Mutating a nanobody against a DUF3846 protein

The target is a DUF3846 domain-containing protein from Actinomycetes.

Target sequence: MVRGIVIPAAGEEPLEERDFAELEDYQSAVGGWIEAVDIPSIGVTVYVNEEGLLRQLSFNSRATFLWWHEVPEVRQKAMLVGDAVVVGLPDRRDESTDVPLDIADRFTKRADWRVEIRRLGDSEWYGDDTTYRDYFEALVWAMITVSRWEVVDAARITSANPNQDVTC

Starting nanobody sequence: EVQLVESGGGLVQPGGSLRLSCAASGFEFEFQRMSWVRQAPGKGLEWVATIRPYNDYTDYVDSVKGRFTISRDNAKKSLYLQMNSLRAEDTAVYYCAKKSHLRRKFRYRGQGTLVTVSS

Co-folded model of the target and the binder:
């Protein structure tokens, strides 16, 4: 049994924690054969439908922007469509692992998230008092900001509540 | 459609070297984990090496560590296996593979390229 999180493509649908035992469980969640996308910085693998673009599945903004945020090399070069499954990176035996507990908490528990930006050529981070209750809401705004303003070279998402021990 | 085409196999003496190549198309090669697997005569598939995207992190089966080097060229959408200090037990058909998720199970692989190590 591997604990994971389903990120539905429909943005208003909540994330769902789910157990995965066999390949068929992953295939059922994405609606077909799977394709893996690794995000090493947060210790996860994301599975999506490998034929998602061919089948014209809906854009998954939460999964796509997570990937772009954590792997800037991918930004604006590829996208994820359809429902997505997040699990931990495979172990040394190449077996799936549970989604990291801190990542599951970050994605599913309410907190007060802040977005900070860094300008090109600057070492300082700038933000205001605006907070977002949902990590993915903050993430979407962060990625929109980086995309809209050429002078912004990075964004990070930090918890305003110290009990959320996450900085990106 | 996913296509993988291996090349570079051949007959080589023990202690020799070969470089295998794999041309990939039909998927976002540069963002995918890629592997080499092999099948010796009368045996099942054996995982040989894996290279992860982005930072080129690599891992190898113990029997080839220090002798084989996996690498990739994302611009050419190509995967490579440099095989040095070849031994008779390395004789196999070598396949380039795109991983499906489960432990060393591979949905996509090419036709393979034969490597024969024989004196």

Every structure and binding outcome here comes from prediction rather than experiment.

The first mutant is Arg52→Trp in CDR2, numbering sequentially along the chain. The starting nanobody cannot be placed reliably on the target, so Arg52 has no assignable partners. The mutation brings a large predicted gain. Trp52 lies against target Asp38, Leu89 and Pro90, where its broad ring probably suits a largely nonpolar patch. This becomes the template, the best design so far and the basis for further mutations.

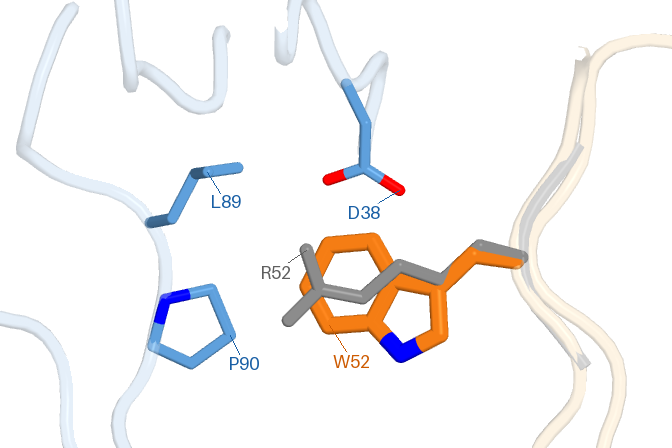
Arg52→Trp with target Asp38, Leu89 and Pro90; old side chains are gray, new ones orange and target residues blue. Each close-up shows one of several predicted models, with close polar atoms joined by dashes; the description keeps to bonds found in a majority of the models.

Leu102→Pro changes a CDR3 residue nestled among target Leu23, Tyr26, Ile34 and Tyr47. It is predicted to impair binding severely. Proline keeps those partners, but binder Arg103 loses a backbone hydrogen bond to target Asp94 and its packing against Glu95, while binder Gln32 stops packing against target Glu35. The rigid ring may strain this version of the loop.

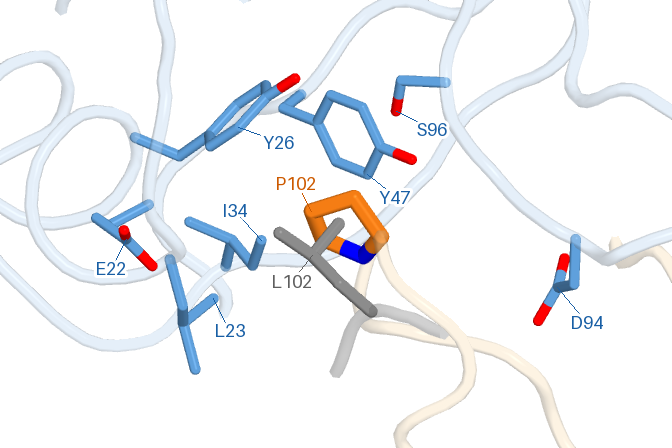
Leu102→Pro among target Leu23, Tyr26, Ile34 and Tyr47.

Next comes Pro53→Lys/Arg103→Tyr/Arg107→Asn. Pro53 grazes target Asp38; Arg103 forms salt bridges with target Glu22 and Glu95 and hydrogen bonds with Ala21 and Asp94; Arg107 rests on target Trp33 and pairs with Glu50. The predicted loss is large, and no dependable complex emerges. Removing salt bridges could contribute, though this mutant cannot apportion blame.

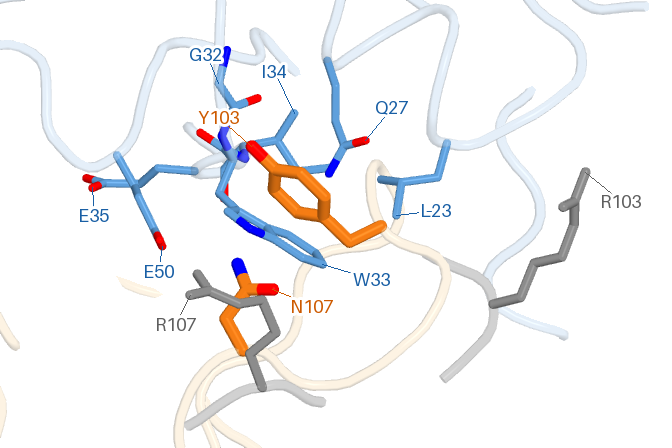
Arg103→Tyr/Arg107→Asn overlaid on the template's pose, near target Leu23, Trp33 and Glu50.

Tyr54→Gly removes a CDR2 ring that contacts target Pro40 and Val71 and hydrogen bonds to Trp67 and the Asp38 backbone. This is computed to be highly unfavorable. The nanobody's placement becomes uncertain, suggesting that tyrosine's combination of packing and hydrogen bonding anchors it.

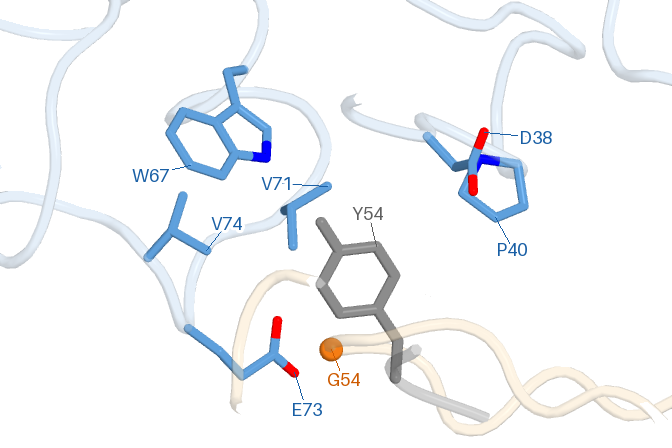
Tyr54→Gly with target Asp38, Pro40, Trp67 and Val71.

Arg107→Ile alters only the CDR3 partner of target Trp33 and Glu50. It is predicted to be very harmful, leaving no trustworthy binding mode. Short and uncharged, isoleucine presumably cannot replace a side chain that both lies along an indole and reaches a carboxylate.

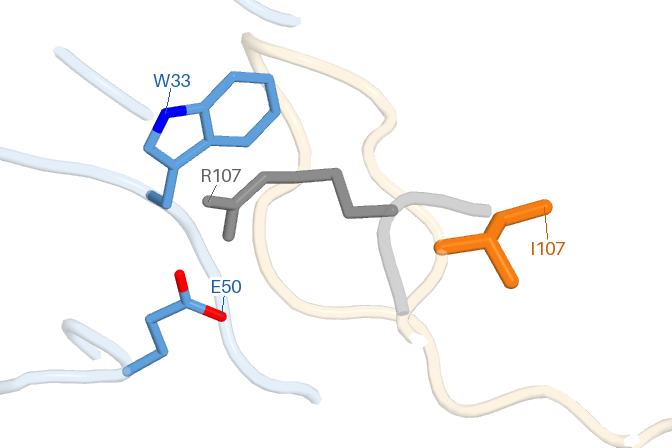
Arg107→Ile overlaid on the template's pose, beside target Trp33 and Glu50.

Ser100→Asn lengthens a CDR3 residue that brushes target Trp33, Ile34 and Glu50. It is predicted to improve binding and enters the template. Asparagine makes the same marginal contacts, so they do not explain the gain.

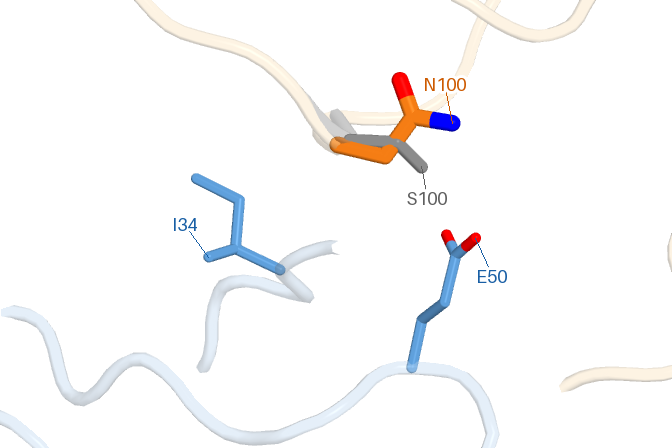
Ser100→Asn near target Ile34 and Glu50.

Leu102→Pro is now made with Asn100 present, the leucine still sitting against target Leu23, Tyr26, Ile34 and Tyr47. A large predicted loss follows. Proline retains these neighbors and binder Lys99 gains packing against target Asp94, but hydrogen bonds disappear between binder Arg103 and target Asp94, and between binder Arg104 and target Arg92. Again the cost seems to fall on adjacent loop residues.

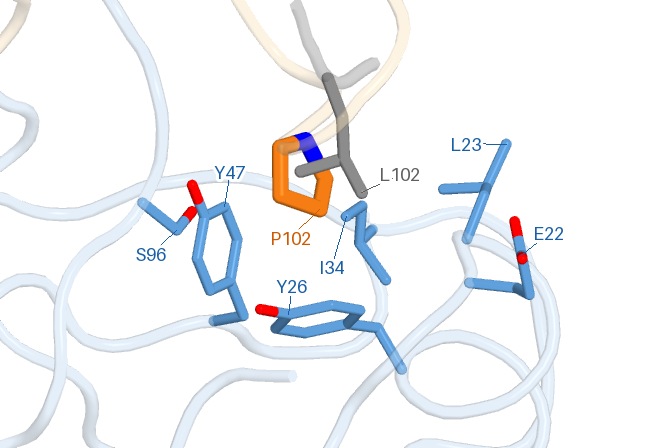
Leu102→Pro with target Glu22, Leu23, Tyr26, Ile34 and Tyr47.

In Gln32→Ser/Trp52→Tyr/Asn100→Asp, the outgoing CDR1 glutamine packs against and hydrogen bonds to target Glu35. Trp52 covers target Asp38, Leu89 and Pro90, and Asn100 skims target Trp33, Ile34 and Glu50. The combination is computed to be strongly unfavorable. With no reliable complex to inspect, the individual effects are unclear.

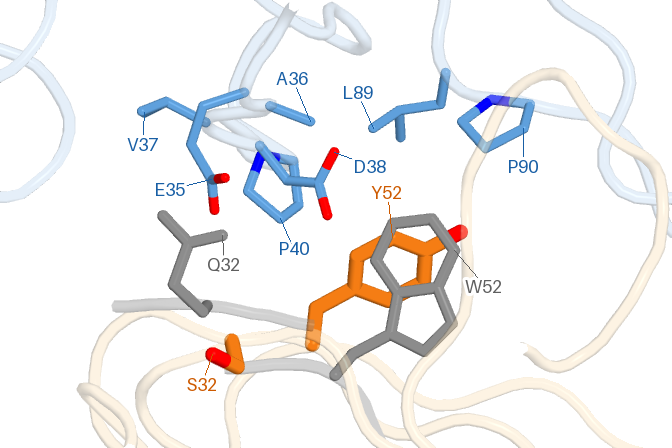
Gln32→Ser/Trp52→Tyr with target Glu35, Asp38, Leu89 and Pro90.

Gln32→Ser alone shortens the partner of target Glu35. It is predicted to impair binding greatly. Serine hardly reaches that glutamate; binder Arg103 also loses a hydrogen bond to target Asp94, and binder Tyr108 its packing against target Glu50. Glutamine's length apparently helps seat this template.

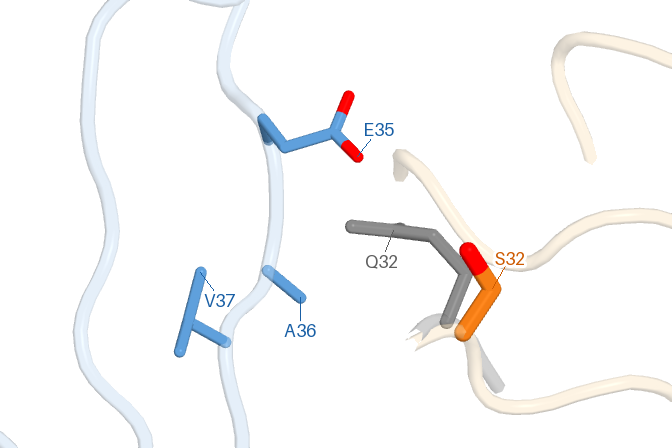
Gln32→Ser beside target Glu35, Ala36 and Val37.

Gln32→Ser/Trp52→Arg/Lys99→Ser replaces the same glutamine and tryptophan, plus a CDR3 lysine that touches target Ala36 and forms a salt bridge with Asp94. The result is a heavy predicted loss. Neither serine holds a steady contact, and Arg52 only grazes target Asp38 and Leu89. Since Ser32 alone is costly, the share of the other mutations is uncertain.

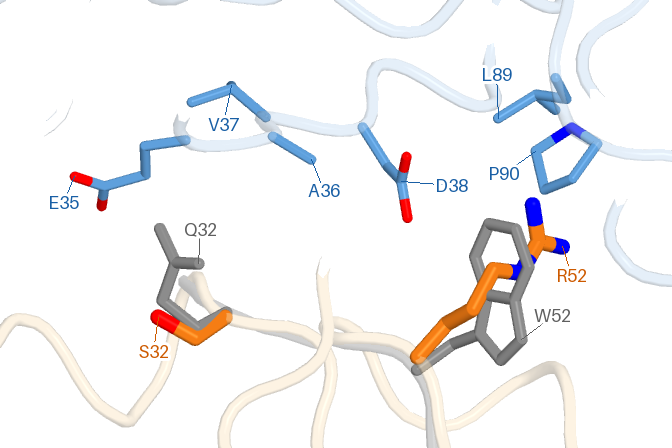
Gln32→Ser/Trp52→Arg with target Glu35, Asp38, Leu89 and Pro90.

His101→Asp/Leu102→Pro/Arg103→Gly rewrites the middle of CDR3. His101 contacts target Leu23 and Trp33, Leu102 occupies the patch around target Tyr26 and Tyr47, and Arg103 engages target Ala21, Glu22, Asp94 and Glu95. Together they are computed to be favorable, and all three join the template. Asp101 touches target Leu23, Pro102 meets target Leu23, Tyr26 and Tyr47, and Gly103 keeps a backbone hydrogen bond with target Asp94. Binder Asn100, Lys105 and Arg107 gain contacts with target Glu35, Leu23 and Ile34, respectively, though binder Gln32 and Arg104 each lose a hydrogen bond. Flexible glycine may let the loop accommodate proline, but no mutant isolates that pairing.

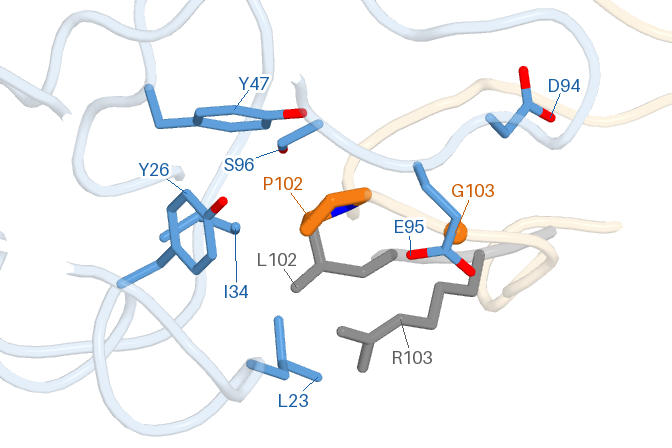
Leu102→Pro/Arg103→Gly with target Leu23, Tyr26, Tyr47 and Asp94.

Asn100→Asp/Phe106→Val/Tyr108→Lys follows. Asn100 now touches target Glu35 and hydrogen bonds to Glu50 and the Ile34 backbone. Phe106 brushes target Asp94, while Tyr108 packs against and hydrogen bonds to target Glu50. Predicted binding is essentially unchanged, so the template stays. Asp100 hydrogen bonds to the target Ala36 backbone but sits near the like-charged Glu50, with which binder Lys108 forms a salt bridge. Attraction and repulsion may cancel; Val106 makes no lasting contact.

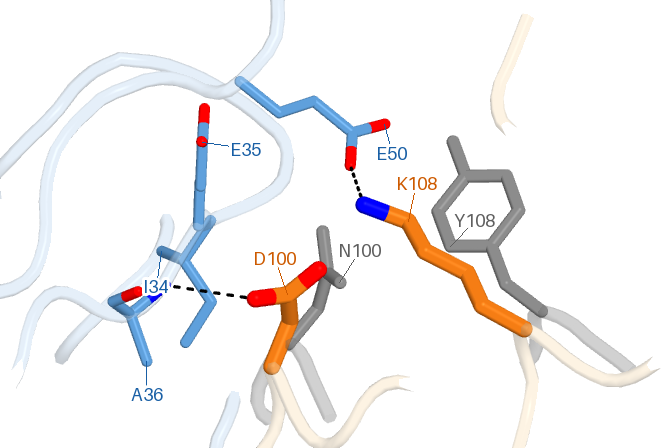
Asn100→Asp/Tyr108→Lys with target Ile34, Glu35, Ala36 and Glu50.

Phe106→Tyr adds a hydroxyl to the ring that skims target Asp94. It is predicted to be harmless but offers no gain and is not kept. Tyrosine is equally peripheral, which probably explains the indifference.

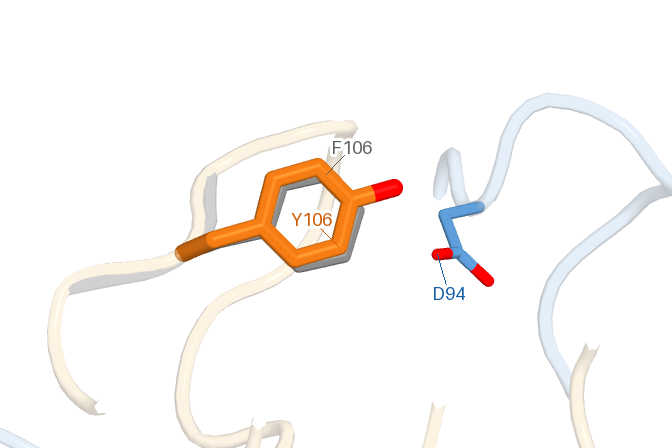
Phe106→Tyr near target Asp94.

Trp52→Phe puts a different aromatic over target Asp38, Leu89 and Pro90. The predicted loss is substantial. Phenylalanine retains these partners and adds target Pro40, but binder Tyr54 loses its hydrogen bond to the target Asp38 backbone. The larger indole may help position the neighboring stretch of CDR2.

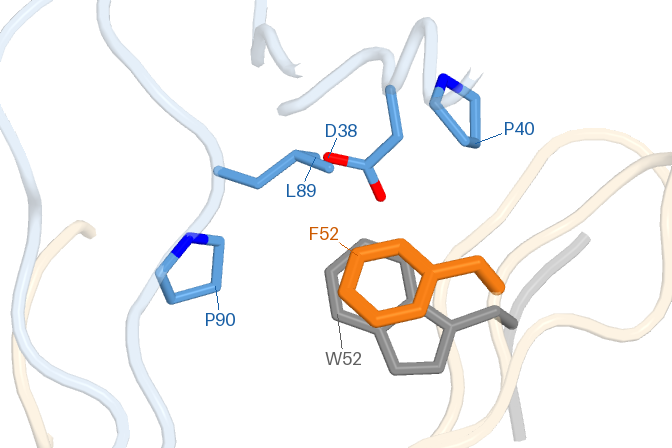
Trp52→Phe with target Asp38, Pro40, Leu89 and Pro90.

Arg107→Tyr replaces a residue that now hydrogen bonds to the target Ile34 backbone besides engaging Trp33 and Glu50. This is computed to be very unfavorable. Tyrosine abandons them for a hydrogen bond to target Asp94, and binder Gly103 loses its own bond there. New contacts elsewhere apparently cannot make up for arginine's charge and reach.

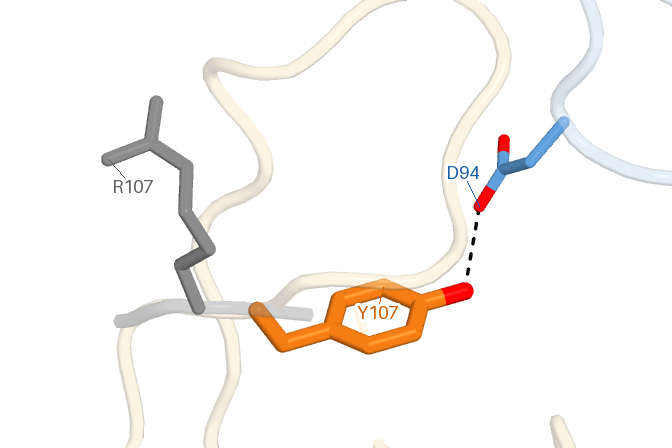
Arg107→Tyr near target Asp94, with the template overlaid on the mutant's pose.

In Glu28→Asn/Lys99→Thr/Pro102→Leu, the original Glu28 lightly touches target Lys77 and Ala78, Lys99 pairs with target Asp94, and Pro102 rests on target Leu23, Tyr26 and Tyr47. The set is predicted to be severely harmful. Asn28 stays marginal, Thr99 lacks the salt bridge, and Leu102 trades target Leu23 for Ile34. Binder Asn100 also loses its hydrogen bonds, and binder Asp62 its salt bridge to target Arg92. The eroded polar network is a plausible cause, though no single mutation can be blamed.

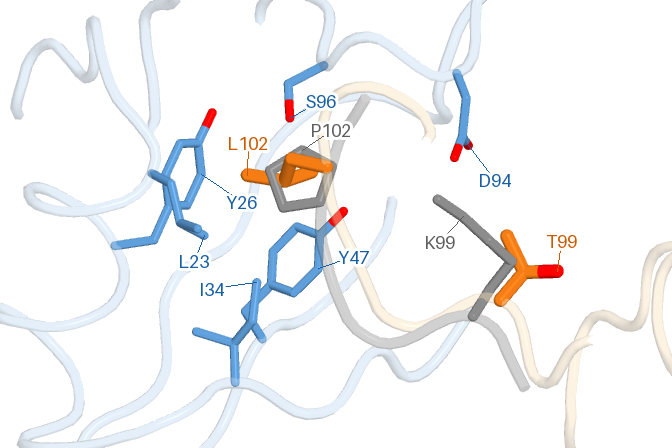
Lys99→Thr/Pro102→Leu with target Leu23, Tyr26, Ile34, Tyr47 and Asp94.

Pro53→Tyr/Pro102→Thr/Gly103→Leu exchanges the proline near target Asp38, the proline on the target Leu23 patch and the glycine bonded to target Asp94. It is predicted to impair binding sharply. The complex cannot be modelled with confidence; altered loop shapes are a possible reason.

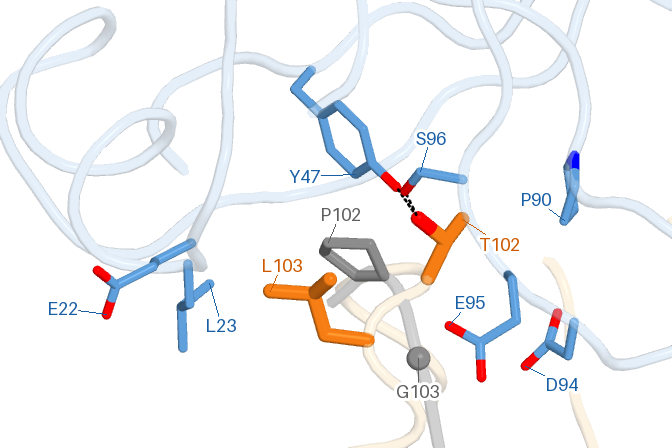
Pro102→Thr/Gly103→Leu with target Leu23, Tyr47, Asp94 and Glu95.

The best design overall carries Arg52→Trp/Ser100→Asn/His101→Asp/Leu102→Pro/Arg103→Gly, with a confidently modelled interface and a large predicted gain over the start.

Its sequence: EVQLVESGGGLVQPGGSLRLSCAASGFEFEFQRMSWVRQAPGKGLEWVATIWPYNDYTDYVDSVKGRFTISRDNAKKSLYLQMNSLRAEDTAVYYCAKKNDPGRKFRYRGQGTLVTVSS

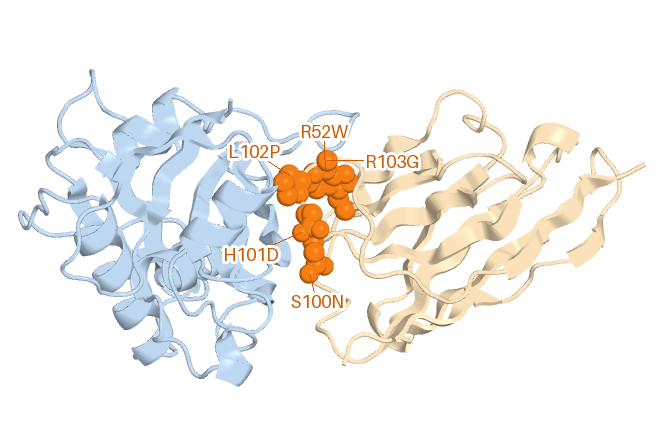
The whole complex, with the target pale blue, the binder pale orange and side chains differing from the start as orange spheres.

The predictions favor large aromatics in CDR2: tryptophan at 52 over target Leu89 and Pro90, and tyrosine at 54 bonding to target Asp38 and Trp67. In CDR3 they favor arginine at 107 across target Trp33 and Glu50, asparagine over serine at 100, and a nonpolar residue at 102 against target Leu23, Tyr26 and Tyr47. Proline there is favored only in the company of Asp101 and Gly103. Binder Phe31 packs near target Trp67, and binder Arg33, Lys99 and Asp59 pair with target Asp38, Asp94 and Arg92, respectively, though none of these is tested alone. Binder position 106 appears tolerant. The predictions argue against shrinking binder Trp52 or Tyr54, neutralizing Arg107, shortening Gln32 where it bonds to target Glu35, or disturbing the CDR3 backbone's hold on target Asp94.